# Side-chain changes in a nanobody against a Deinococcus uracil-DNA glycosylase-like protein

The binder, a nanobody, covers a largely helical surface and its adjoining loops on a uracil-DNA glycosylase-like domain-containing protein from Deinococcus. All structures and binding outcomes here are computed predictions, not assay measurements.

Target sequence: METRALKSEAVRQARLGQVSAPHVEPLNRWVEEQSGEGRWLPYFDPADGGLSARVLLLLESPGPAVSRTRFASMDNPDGTAENLRCLLHLSGLRRADVALWNAVPWQMSEGGVVSPRPAQYAEAAPLTRQVLEQMPHLRVVVLVGRHAERAWPLVGSPLPTLACPHPSPQNFVSRREAAVRALGALVEARKMLSGQEKGATPLPEK

Starting binder: QVQLQESGGGLVQAGGSLRLSCAASGNTSGISAMGWYRQAPGKEREFVAAIMRNGITLYADSVKGRFTISRDNAKNTVYLQMNSLKPEDTAVYYCASGPDDYWGQGTQVTVSS

Numbering runs sequentially along each chain, not by an antibody scheme. Each round changes the reference, the best design so far, and is compared with it.

## Round 1: G30S and P99I

In CDR1, G30 shares a backbone hydrogen bond with target M1. In CDR3, P99 rests on target L90 and G92. Following these changes, predicted binding is reduced, and the start remains the reference. No reliable pose emerges to show why.

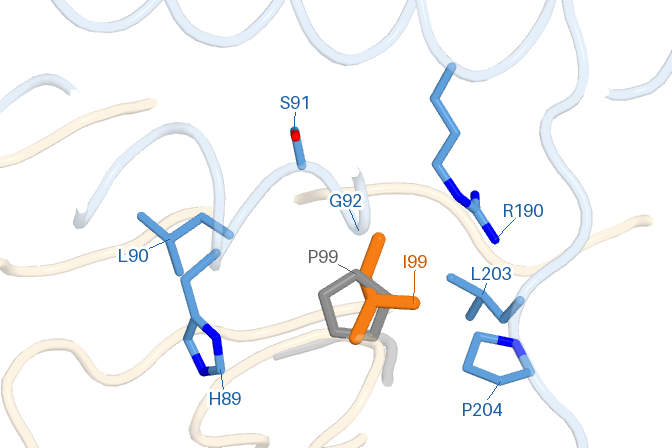
P99I, with the old side chain gray, the new one orange, and target residues including L90, S91 and G92 blue. Each close-up shows one of several predicted models, with close polar atoms joined by dashes; the text follows the consensus of the predictions, so the two can differ.

## Round 2: P99I

The proline on target L90 and G92 now changes alone. After P99I, the binder shows a modelled loss in affinity, and the reference stands. The pose is uncertain, but G30S is not needed for a loss. Branched isoleucine may suit this loop poorly.

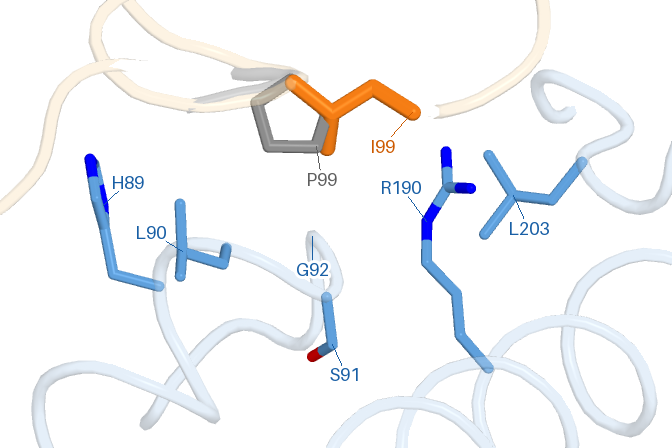
P99I beside target H89, L90, S91 and G92.

## Round 3: I56N and L58V

In CDR2, I56 lies against target F172, and L58 against target A179 and L183. The variant is predicted to bind far worse and is dropped. It cannot be placed with confidence. A polar amide and a shorter side chain probably cover this hydrophobic patch badly, though their effects are not separated.

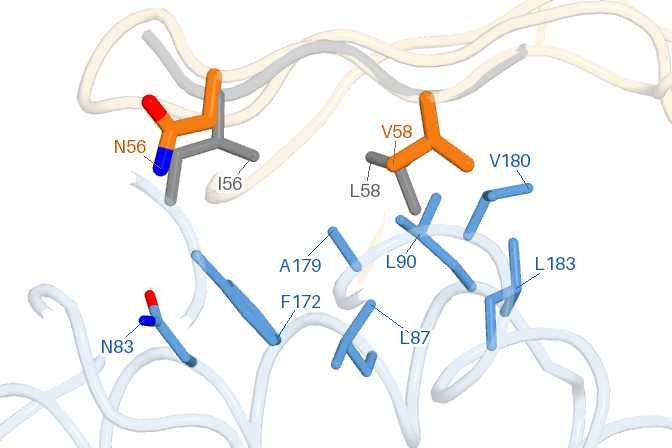
I56N and L58V, laid onto the reference pose, near target F172, A179 and L183.

## Round 4: M52L

M52 in CDR2 contacts target N83 and C86. The binder with M52L underperforms the reference in the prediction and is set aside. Its contacts are unresolved. Leucine may adapt to this spot less easily than flexible methionine.

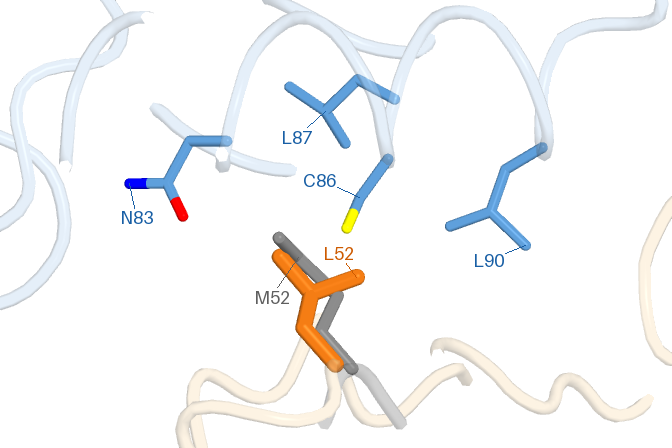
M52L beside target N83, C86 and L87.

## Round 5: S32D and M52L

The change over target N83 and C86 returns, joined by one at S32, a CDR1 residue that grazes target M1, T3 and C86. The computed consequence for complex formation is a large gain, and both changes enter the reference.

D32 forms a salt bridge with target R85 and lies against C86 and H89, while L52 meets target C86 and L87. Binder R53 reaches target T3 but also nears the like charge of R85, and binder N54 settles against target E82. The G30 bond to target M1 disappears.

Since M52L alone is unfavorable, S32D makes the difference, probably by anchoring CDR1 through its charge pair. Whether leucine beats methionine once D32 is present is untested.

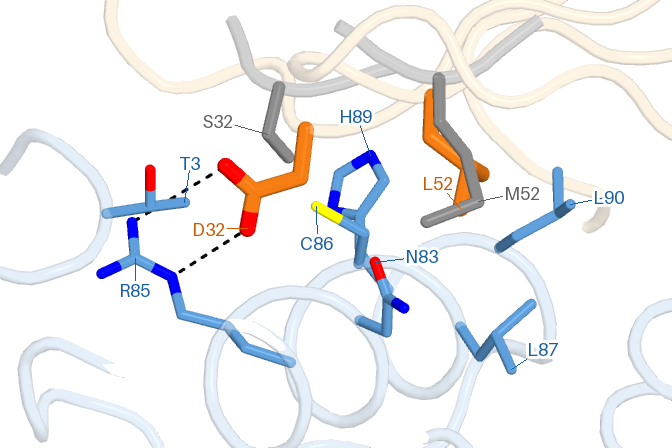
S32D and M52L beside target R85, C86, L87 and H89.

## Round 6: N54H

N54 in CDR2 hydrogen-bonds to target E82 and N83. Following N54H, predicted binding is greatly reduced, so asparagine stays. No dependable structure results. The larger ring may not fit where the amide makes its bonds.

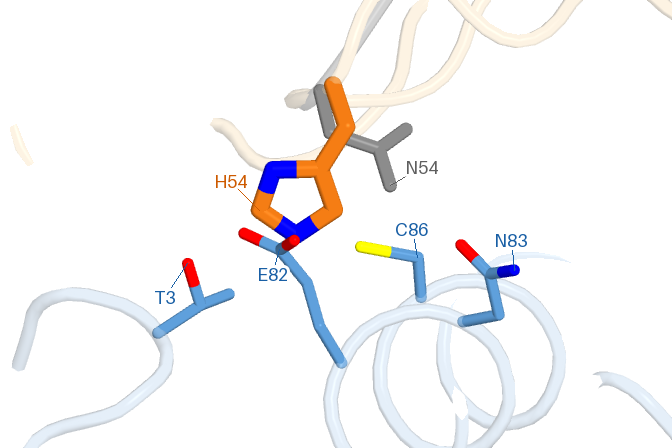
N54H, laid onto the reference pose, near target E82 and N83.

## Round 7: G30W and L52E

G30 only brushes target H89, while L52 sits on target C86 and L87. After these changes, the binder shows a large predicted loss in affinity, and neither is kept. The binding mode is unclear. A carboxylate on a nonpolar surface is a plausible cost, as is tryptophan's bulk in place of glycine.

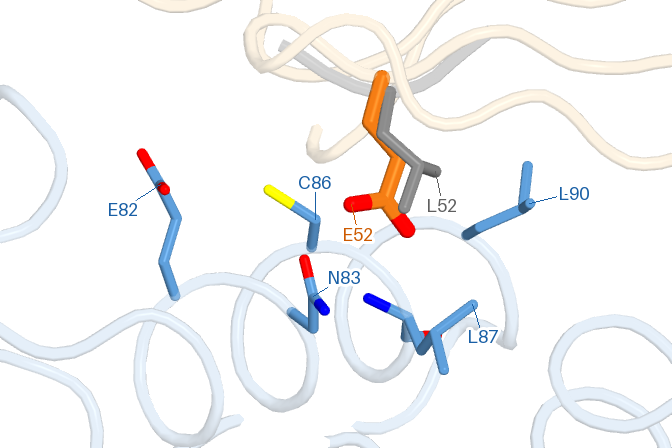
L52E, laid onto the reference pose, near target C86, L87 and L90.

## Round 8: I31R and D101E

I31 in CDR1 and D101 in CDR3 each make marginal contact with target H89. The variant is expected to bind far worse and is discarded. It has no trustworthy pose, and the faint original contacts do not explain the loss.

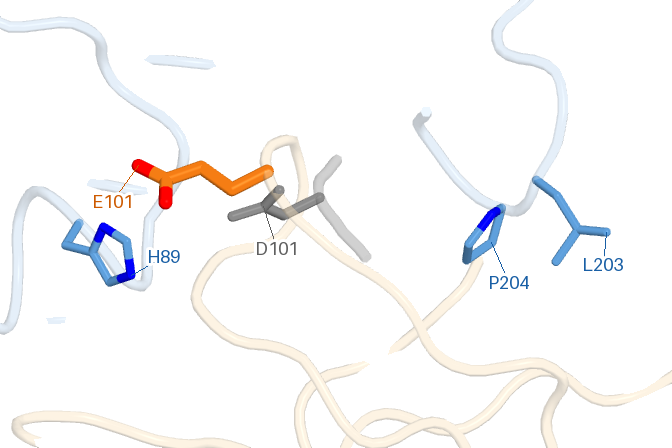
D101E near target H89, L203 and P204.

## Round 9: L52V and D100E

L52 covers target C86 and L87, and D100 in CDR3 forms a salt bridge with target R190. The modelled variant falls far short of the reference, which stands. Its placement is unresolved. Both changes preserve chemistry but alter length, suggesting that reach matters at one position or both.

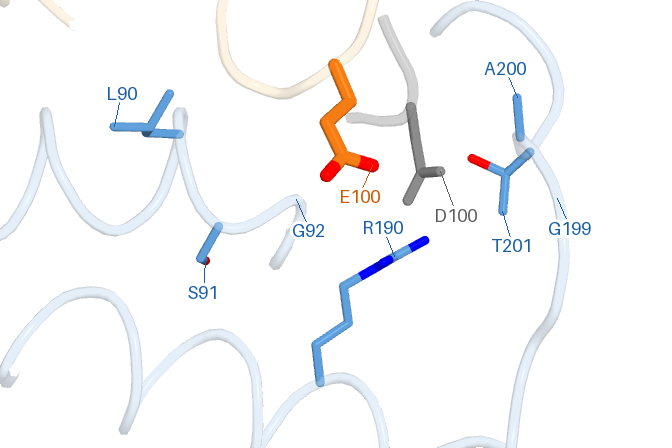
D100E, laid onto the reference pose, near target G92 and R190.

## Round 10: D32H and D101Y

D32 pairs with target R85 and touches C86 and H89, while D101 skims target H89. The predicted effect on complex formation is a large loss, and both aspartates stay. No pose is reliable. Histidine removes the negative charge facing target R85, a likely cost, though the tyrosine may contribute.

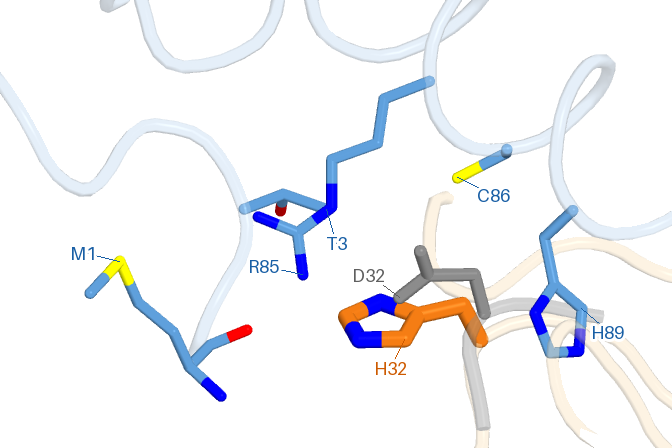
D32H, laid onto the reference pose, near target R85, C86 and H89.

## Round 11: P99Y

P99 now rests on target S91 and G92. Following P99Y, predicted binding is enhanced, and the variant becomes the reference.

The pose shifts, with Y99 lying along target G92, L93 and R94, and D32 fitting more closely against target R85. The broad ring may cover this target loop better, or the benefit may come from the repositioning. Removing proline seems insufficient in itself, given P99I on the starting design.

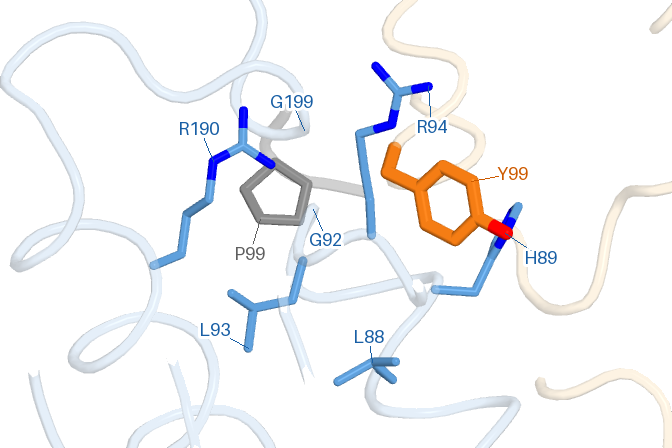
P99Y near target G92, L93 and R94, with the old binder laid onto the new pose.

## Round 12: Y59L and Y102F

Y59 in CDR2 just reaches target V180, and Y102 in CDR3 has no lasting target contact. After these changes, predicted affinity is about level with the reference, which is retained.

L59 and F102 remain peripheral, which probably explains the tolerance. Y99 loses its contacts with target L93 and R94, so these may not be essential to its benefit.

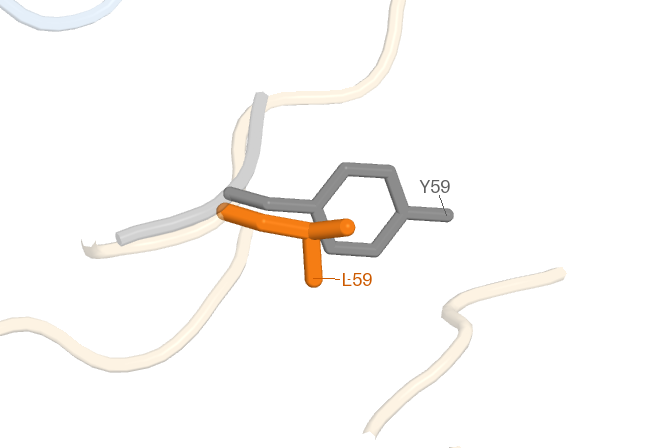
Y59L, with no target residue close enough to be drawn.

## Round 13: R53Q

R53 in CDR2 leans on target T3 and sits near the positive charge of target R85. The R53Q variant is predicted to bind far worse, so arginine stays.

Q53 hydrogen-bonds to target T3, and binder Y37 gains a bond to the backbone of target L90. However, the pose shifts: D32 loses its packing against target R85 and H89, and L52 leaves target L87. Arginine may support an arrangement worth more than relief from the apparent repulsion.

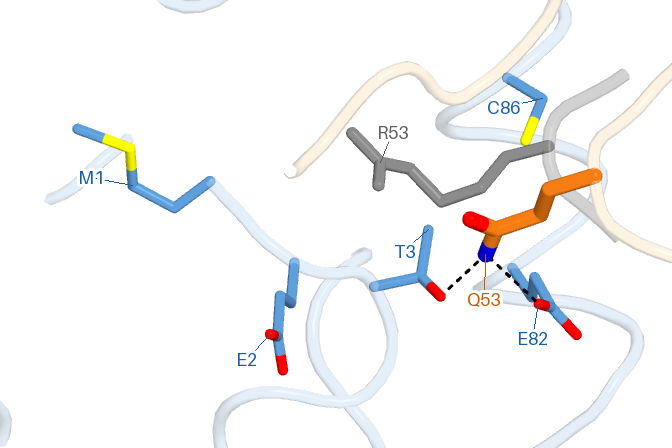
R53Q beside target E2, T3 and E82.

## Round 14: A33E and D101Q

A33 in CDR1 sits against target L90, while D101 currently has no stable partner. The binder with these changes greatly underperforms the reference in the prediction and is dropped. No clear pose emerges. Forcing a larger, charged side chain against target L90 is the likelier cause, but is not tested alone.

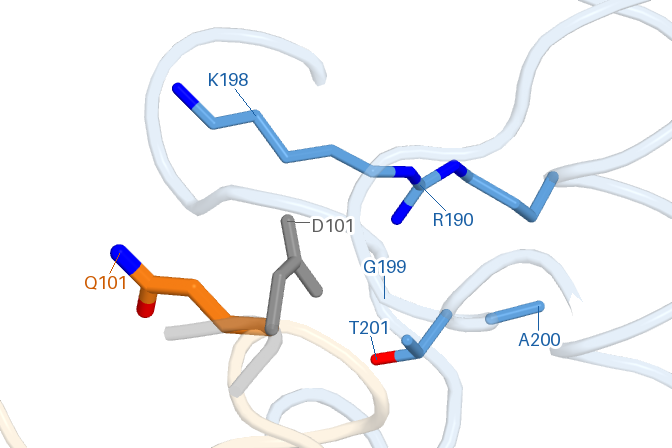
D101Q, laid onto the reference pose, near target R190, K198 and G199.

## Round 15: N54T and Y99L

N54 touches target E82 and hydrogen-bonds to N83, and Y99 lies along target G92, L93 and R94. The computed result for complex formation is a gain, and both changes carry forward.

T54 keeps the bond to target N83 and fits against both E82 and N83. In a shifted pose, L99 contacts target S91 and V187 and shares a backbone hydrogen bond with target L90. Framework K64 gains a salt bridge with target E177, D100 meets target G92, and D101 bonds to target H89. R53 is no longer close to target R85.

Threonine plausibly adds packing while staying small and polar, and leucine suits the nonpolar target V187. Neither can be credited alone.

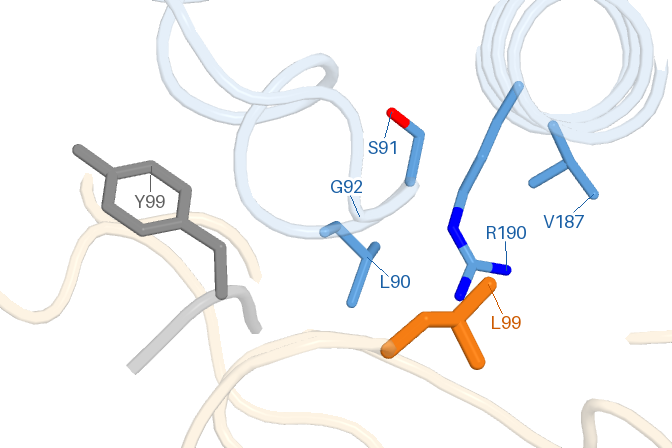
Y99L near target L90, S91 and V187, with the old binder laid onto the new pose.

## Round 16: L58W and D101I

L58 nestles among target A179, V180 and L183, and D101 hydrogen-bonds to target H89. Following these changes, modelled binding is sharply reduced, and the reference holds. The new contacts are uncertain. Tryptophan may overfill the patch, and an isoleucine side chain cannot hydrogen-bond.

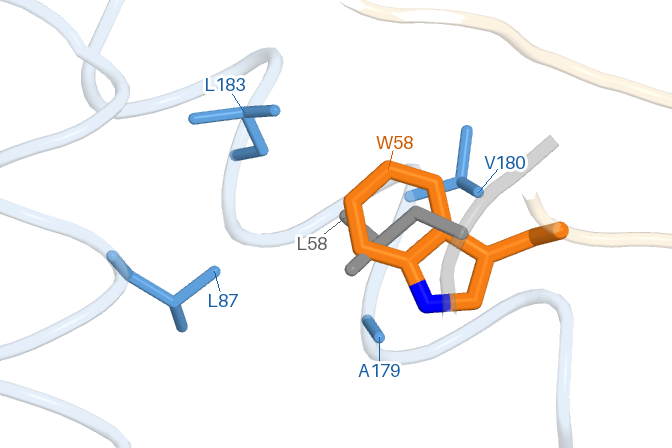
L58W beside target A179, V180 and L183.

## Round 17: L52V and R53Y

L52 contacts target C86 and L87, while R53 now forms a salt bridge with target E2 and touches T3. After these changes, the binder shows a large computed loss in affinity, and neither is adopted. It has no settled pose. Shorter reach at 52 and the missing charge at 53 could each contribute.

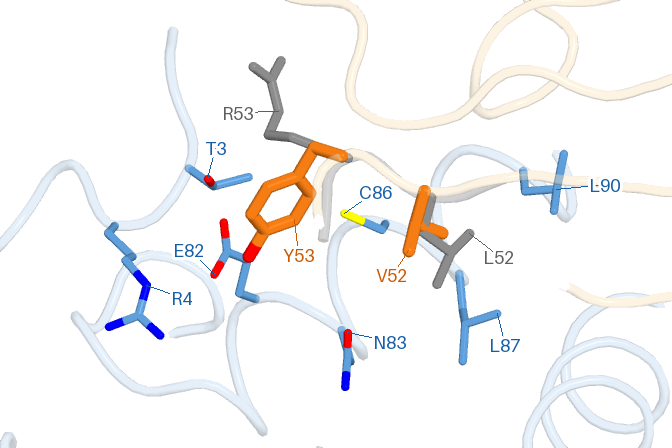
L52V and R53Y, laid onto the reference pose, near target T3, C86 and L87.

## Round 18: L99A and D100E

L99 lies against target S91 and V187 and bonds to the L90 backbone. D100 touches target G92 and pairs with R190. The variant is expected to bind far worse, leaving the reference unchanged.

A99 merely grazes target H89, and E100 pairs with target R94 instead of R190. The bridge from K64 to target E177 also goes. A substitute salt bridge apparently cannot offset the lost CDR3 contacts, though the two changes are not separated.

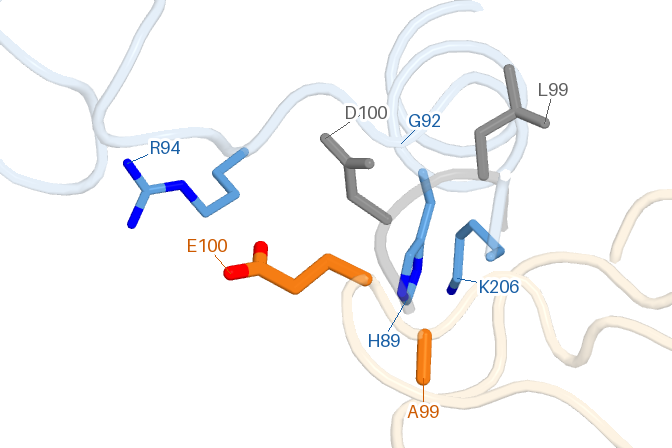
L99A and D100E near target H89, G92 and R94, with the old binder laid onto the new pose.

## The best design

The round 15 design is the best overall. It carries S32D, M52L, N54T and P99L, has a confidently modelled interface, and is predicted to bind far better than the start.

Final binder: QVQLQESGGGLVQAGGSLRLSCAASGNTSGIDAMGWYRQAPGKEREFVAAILRTGITLYADSVKGRFTISRDNAKNTVYLQMNSLKPEDTAVYYCASGLDDYWGQGTQVTVSS

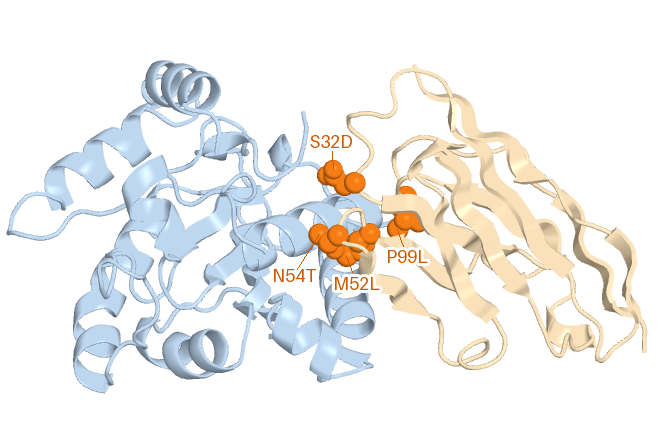
The final complex, with the target pale blue, the binder pale orange, and side chains that differ from the start as orange spheres.

## What this target wants

The predictions favor a closely fitted hydrophobic center. Small A33 and A50 sit against target L90, and L52 covers target C86 and L87. Binder F47, I56 and L58 cover the patch formed by target F172, A179, V180 and L183. At binder position 99, tyrosine improves on proline, and leucine reaching target V187 does better still in combination with T54.

Around that center, they favor matched polar partners. The best supported are aspartate at binder position 32, facing target R85, and arginine at 53, beside target E2 and T3. A compact hydrogen-bonding residue at 54 suits target N83. Binder D100, K64 and D101 meet target R190, E177 and H89 respectively, although their individual contributions are not isolated.

The predictions disfavor histidine at 54, glutamine at 53 and, on the starting design, isoleucine at 99 or leucine at 52 without D32. Paired changes also argue, less directly, against charged or polar groups in the hydrophobic center and against resizing L52, L58 or D100. Peripheral positions 59 and 102 tolerate the changes tried, but sparse contact alone does not make a position safe to change.